Scientist: How does the starting design sit on its target, a peptidoglycan binding-like domain-containing protein from Alphaproteobacteria?

Target: MTRLTKPVGQAVQNQPGDARYVQFLLNEWRALRGMEALAVDGIVGPLTNAAIRAFQQAETGLVDGQVDRDGPSIKKLEALHIATIVAHVNPIDPYSIHSGLPPVLGTLTPERMADHYLDELRKAQG

Starting binder: QRLEFIEKFANIIAGKSDDEVVKAVAKEVNKRAEELEKKGDKKEKEIFIKRAKSLFIALKKFFQ

Predicted starting complex, target first:
Amino acid sequence: MTRLTKPVGQAVQNQPGDARYVQFLLNEWRALRGMEALAVDGIVGPLTNAAIRAFQQAETGLVDGQVDRDGPSIKKLEALHIATIVAHVNPIDPYSIHSGLPPVLGTLTPERMADHYLDELRKAQG
Amino acid sequence: QRLEFIEKFANIIAGKSDDEVVKAVAKEVNKRAEELEKKGDKKEKEIFIKRAKSLFIALKKFFQ
């Protein structure tokens, strides 16, 4: 069961909740690469479409501008999210914490991480 | 490096079932816990265990 209800991207009817979720996940990936964050507003405009295509070019190799409900883009985005959380649990180097991870993840206590994660998911779906 | 781990681990778990992801995460947590035990830094180990517990709570909610 995927976290998306409908596809997100170019030439699809974008549901705002799904779009916010994809924008959130893209921002985690973009932070790892030093890229500026997208607005997490549920509006799929040129910036969000370009980010989807850039992600696909870099991470999946299938560049169609669409994050399908059960396709390789969403699977990789969610996998990167999980891997980022796992990496955050291991504070090997304060320098590494600042080099591509969102500051919010780096400052949360373990209990607050769970609450923050659920809140972000609800916002992305809402 | 953190980025190399994130990309490698994401490739391992991408498209896997929820159960397989939880098992893969548990394996990484156990591996790190063993490394910290050998290192002997009690404070670092305590912080890691607390964060790992919250990680599994968050994963469980994510997979619901």

Colleague: Its three helices gather around the target's largely hydrophobic stretch from Ala79 to Val89. Binder Glu7 and Asn11 add polar links to target Arg33 and Lys76. Every structure and binding effect here is a computational prediction, not a measurement. Each mutant builds on the template, the best design so far, and replaces it only by improving on it.

Scientist: Consider p.Arg2Ala with p.Lys61Met. Do they raise, lower or preserve predicted binding?

Colleague: They lower it sharply. Binder Arg2 rests against target Ala87, whereas alanine loses that contact and the binder shifts. Position 61 has no lasting contact either way.

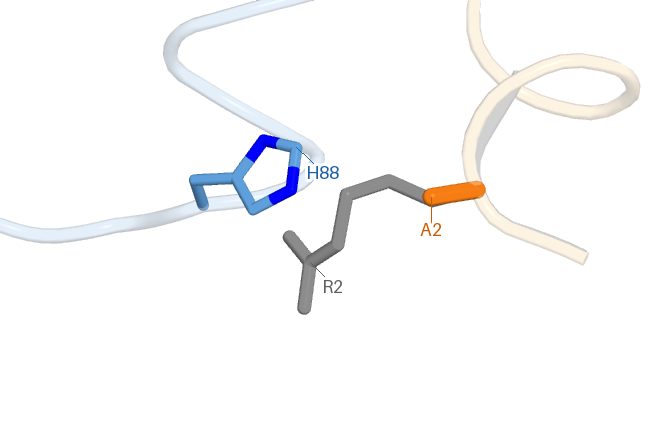
Binder p.Arg2Ala near target His88, with the old side chain gray, the new one orange and target residues blue. Each close-up shows one of several predicted models, with close polar atoms joined by dashes; the text goes by what most predictions agree on, which may be fewer bonds.

Scientist: How do p.Gly15Ser and p.Ser54Gln alter recognition?

Colleague: Predicted recognition worsens greatly. The original residues just graze target Lys75 and Pro110, respectively. The mutant cannot be placed reliably, so the cause is unclear.

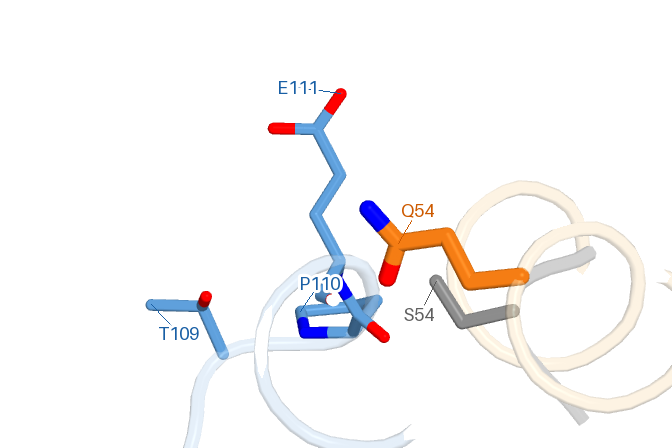
Binder p.Ser54Gln on the earlier pose, beside target Thr109, Pro110 and Glu111.

Scientist: Is the effect of p.Arg2Val with p.Gly15Tyr on affinity positive, negative or null?

Colleague: Strongly negative in the model, with no dependable placement. Valine may miss arginine's reach toward target Ala87, or the binder's loop may need glycine's flexibility.

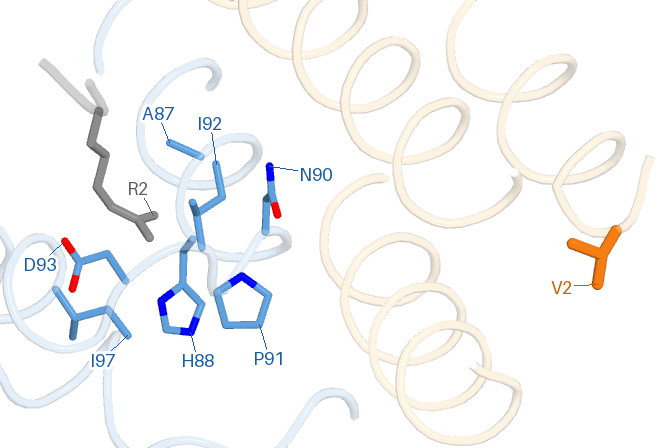
Binder p.Arg2Val on the earlier pose, near target Ala87, His88 and Asp93.

Scientist: Suppose I claim that a mutant with p.Asn11His, p.Lys50Arg and p.Phe62His binds about as well as the template. True or false?

Colleague: False; it is predicted to bind worse. His11 loses the hydrogen bond to target Lys76, and Arg50 leaves target Pro110. His62 still meets target Glu78, His81 and Ile82, but gives up phenylalanine's contact with Arg3.

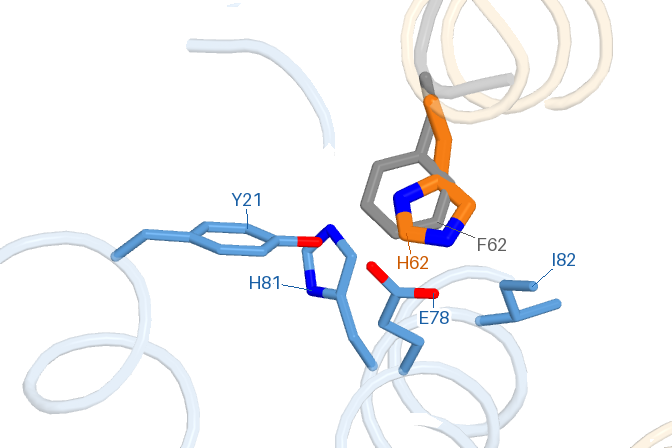
Binder p.Phe62His among target Tyr21, Glu78, His81 and Ile82.

Scientist: Is complex formation favored or disfavored by p.Ala58Val with p.Phe62Trp?

Colleague: Neither; the prediction is about level, so the template stays. Val58 newly meets target Ala114 and Tyr117. The larger Trp62 ring trades target Arg3 for Leu121, while binder Asp18 forms a salt bridge to that arginine. Gains and losses may cancel.

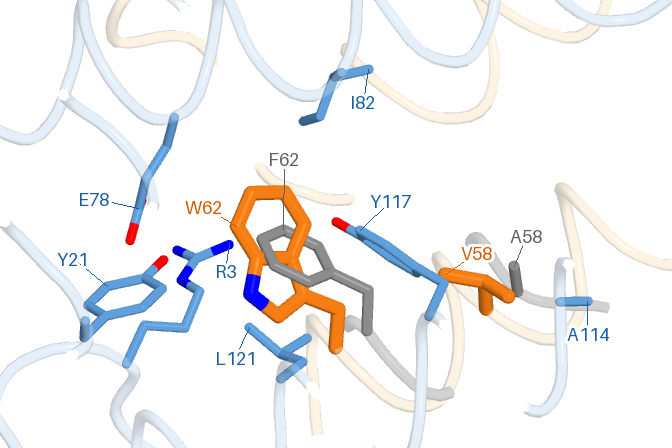
Binder p.Ala58Val and p.Phe62Trp near target Ile82, Ala114, Tyr117 and Leu121.

Scientist: Take p.Val21Tyr with p.Ser54Trp. Does predicted binding rise, fall or hold?

Colleague: It falls steeply, leaving no credible arrangement. Binder Val21 lies against target Ile82, and Ser54 skims target Pro110. Either bulky ring might overcrowd its site.

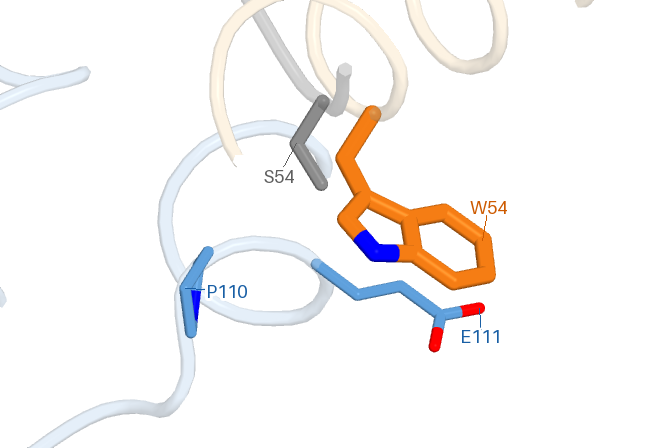
Binder p.Ser54Trp beside target Pro110 and Glu111.

Scientist: What do p.Ala52Tyr and p.Leu59Tyr do to recognition?

Colleague: Predicted recognition becomes much worse. Tyr52 presses closer to target Val89, and Tyr59 retains target Ile82. However, binder Leu55 loses target Val86, and binder Phe62 moves from Glu78 and Ile82 to Tyr21. The added bulk seems to dislodge neighboring contacts.

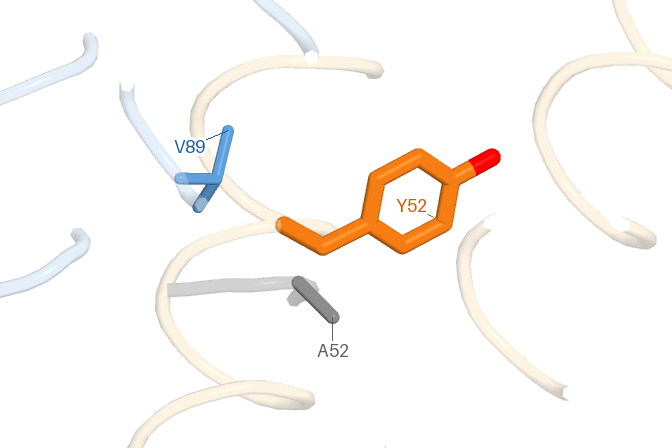
Binder p.Ala52Tyr beside target Val89.

Scientist: Is the effect of p.Val25Ala with p.Phe62Tyr positive, negative or null?

Colleague: Strongly negative for predicted affinity, and the binder's placement is uncertain. Alanine may cover target Val86 less well than valine, while tyrosine's hydroxyl may fit poorly near target Ile82.

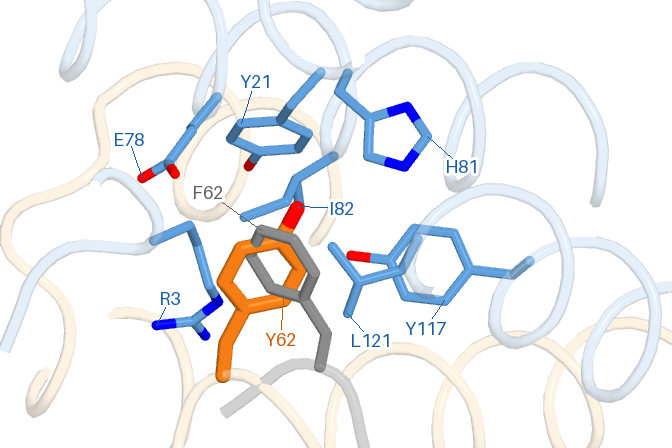
Binder p.Phe62Tyr on the earlier pose, near target Arg3, Glu78, His81 and Ile82.

Scientist: A mutant with p.Leu55Ala and p.Ala58Lys matches the template. True or false?

Colleague: False; it is predicted to bind better and becomes the template. Leu55 covers target Ile85, Val86 and Val89, while alanine only brushes Ile85 and Val89. Position 58, previously out of contact, now meets Ile85, plausibly through lysine's hydrocarbon stem. The binder resettles, bringing its Ala14 to target Lys76, Arg51 to His88 and Leu59 to Ile85, though its Phe63 leaves Ile82. Either mutation could be responsible.

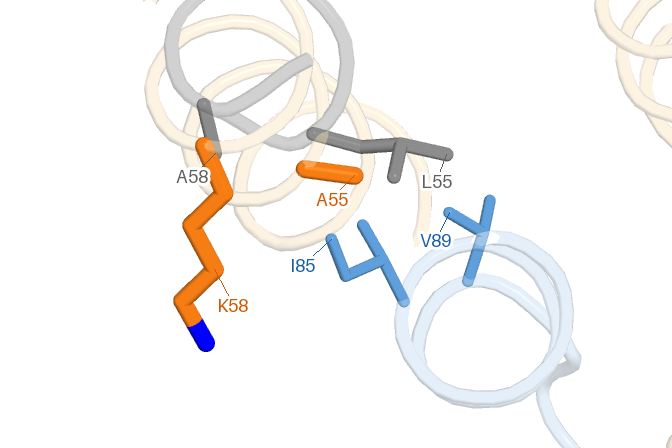
Binder p.Leu55Ala and p.Ala58Lys beside target Ile85 and Val89.

Scientist: Do p.Glu7Met and p.Asn11Asp favor or disfavor the complex?

Colleague: They strongly disfavor it in the model, and the binder sits differently. Methionine removes a like-charge pairing with target Glu59 but finds no partner. Asp11 loses the hydrogen bond to target Lys76, despite their opposite charges.

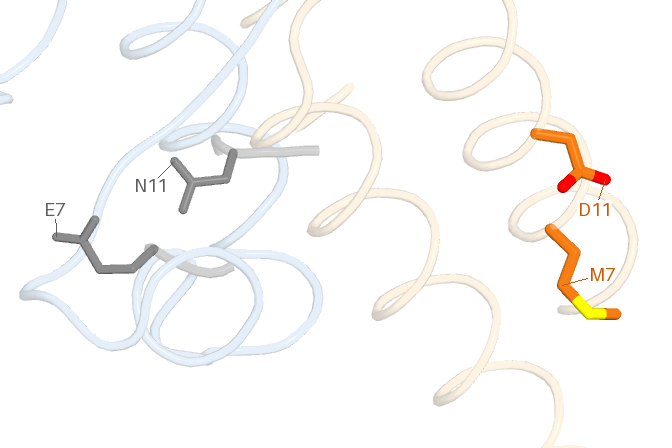
Binder p.Glu7Met and p.Asn11Asp, with no target residue close enough to draw.

Scientist: Consider p.Arg2Gln, p.Phe48Val and p.Ala52Ser. Do they raise, lower or preserve binding?

Colleague: They lower predicted binding. Gln2 keeps target Ala87 and adds Ile92. Val48 keeps target Val89 but exchanges Pro110 for Pro91. Ser52 gives up alanine's contact with target Tyr117, and binder Ala14 leaves target Lys76.

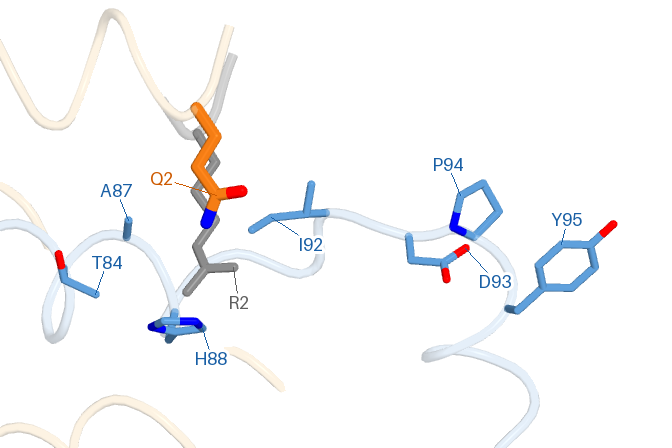
Binder p.Arg2Gln near target Ala87, His88 and Ile92.

Scientist: How do p.Arg2Gln and p.Phe48Val alter recognition on their own?

Colleague: Predicted recognition worsens, so the serine is not needed for a decline. Gln2 gains a hydrogen bond to the backbone of target Asn90, but Val48 loses target Pro110 and hardly reaches Val89. Binder Ala14 again leaves target Lys76.

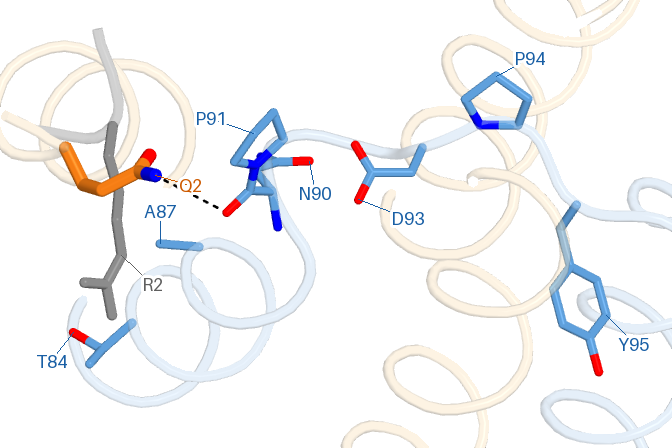
Binder p.Arg2Gln near target Ala87, Asn90 and Asp93.

Scientist: And p.Glu37Gln with p.Glu46Arg: positive, negative or null?

Colleague: Strongly negative for computed affinity, with the binder docking differently. Glu37 loses faint contacts with target Thr109 and Pro110, and Glu46 with target Ser99. Those hardly explain it, though the more positive charge might matter.

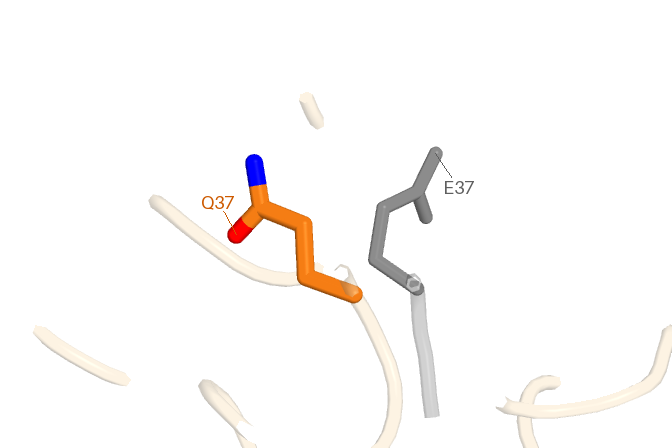
Binder p.Glu37Gln, with no target residue close enough to draw.

Scientist: A mutant carrying p.Asp19Glu, p.Lys43Glu and p.Lys58Tyr binds about as well as the template. True or false?

Colleague: False; predicted binding improves, and all three enter the template. Tyr58 keeps target Ile85 and adds packing and a hydrogen bond with His81, a pairing suited to a ring bearing a hydroxyl. Binder Arg32 gains hydrogen bonds to target Asn90 and the Val86 backbone, although the earlier gains at binder Ala14, Arg51 and Leu59 lapse. Neither new glutamate holds the target, so tyrosine is the likeliest contributor, though it is not isolated.

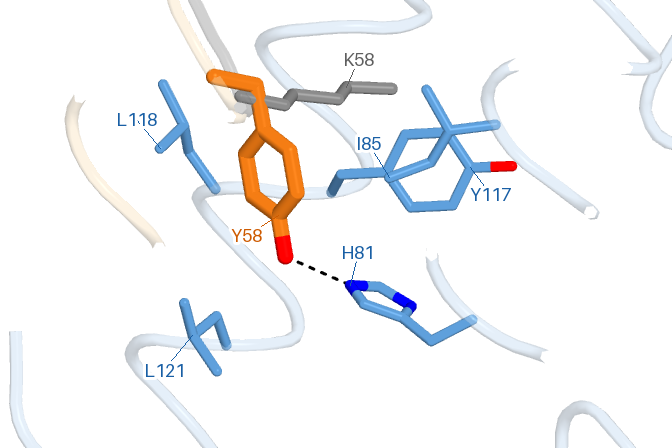
Binder p.Lys58Tyr near target His81, Ile85 and Tyr117.

Scientist: Is complex formation favored or disfavored by p.Phe48Val with p.Tyr58Lys?

Colleague: Strongly disfavored, by prediction. Lys58 retains target Ile85 but loses His81, and Val48 loses target Val89 and Asn90. Binder Arg32 and Arg51 also drop hydrogen bonds to target Asn90 and the His88 backbone, respectively.

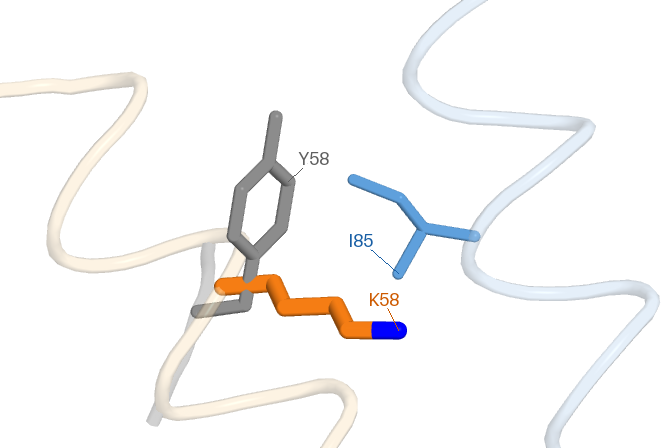
Binder p.Tyr58Lys beside target Ile85.

Scientist: Take p.Arg2Gln, p.Glu43Lys and p.Phe48Val. Does predicted binding rise, fall or hold?

Colleague: It roughly holds, so the template stays. Gln2 preserves arginine's hydrogen bonds to the backbone of target Ala87 and Asn90, while losing His88 and Asp93. Val48 moves to target Pro91, and Lys43 stays free. Valine is tolerable here, suggesting that losing Tyr58 matters in the previous mutant.

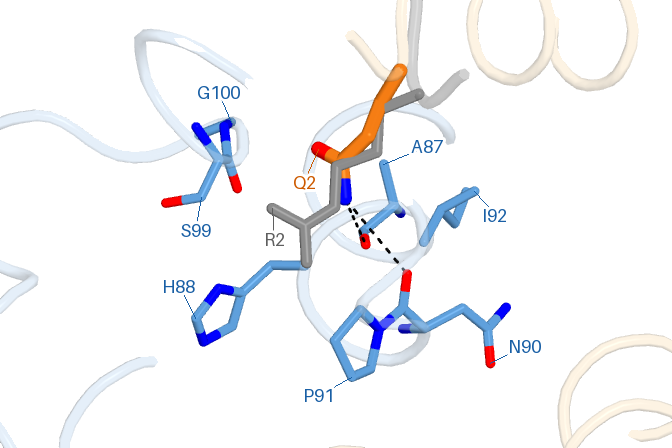
Binder p.Arg2Gln near target Ala87, His88 and Asn90.

Scientist: How do p.Arg2Ser, p.Asn11Tyr and p.Phe48Tyr alter recognition?

Colleague: Predicted recognition worsens greatly. The short Ser2 hydrogen-bonds to target Asp93 but loses the backbone bonds to Ala87 and Asn90. Tyr11 loses target Lys76. Tyr48 keeps target Val89 and Asn90 and adds Pro91, so the other mutations look more suspect.

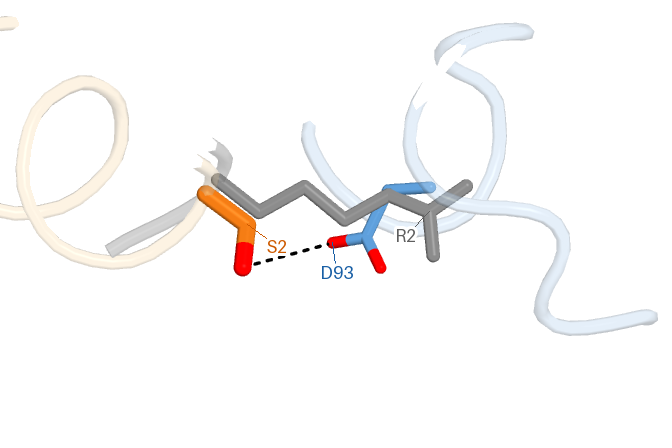
Binder p.Arg2Ser beside target Asp93.

Scientist: Which design is best overall?

Colleague: The one carrying p.Asp19Glu, p.Lys43Glu, p.Leu55Ala and p.Ala58Tyr relative to the start. Its predicted binding is far better, and its interface is modelled with confidence.

Final binder: QRLEFIEKFANIIAGKSDEEVVKAVAKEVNKRAEELEKKGDKEEKEIFIKRAKSAFIYLKKFFQ

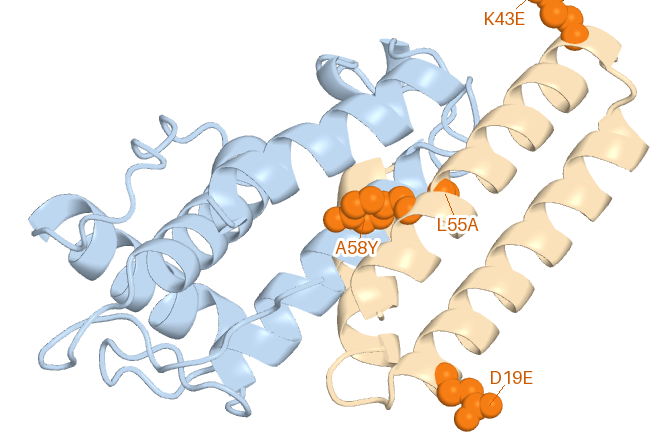
The final complex, with the target pale blue, the binder pale orange and side chains that differ from the start as orange spheres.

Scientist: What does this target want from a binder?

Colleague: The predictions favor hydrophobic coverage of target Ala79 through Ala87, supplied by binder Phe5, Ile6, Phe9, Ala10, Ile13, Val21, Val25, Leu59 and Phe63. Phenylalanine suits binder position 62, with tryptophan tolerated in one pairing. A small residue at 55 works alongside Tyr58, which engages target His81 and Ile85.

Around that core, they favor long hydrogen-bond donors: binder Arg2, Arg32 and Arg51 reach the target backbone between Val86 and Asn90. Binder Asn11 holds target Lys76, while binder Glu7 and Asp18 pair with target Arg33 and Arg3.

Since the mutations come in groups, the cautions are tentative. The predictions argue against short side chains at binder position 2, replacing Asn11 or Gly15, crowding positions 21, 52, 54 and 59 with large rings, and removing the negative charges at 37 and 46 together.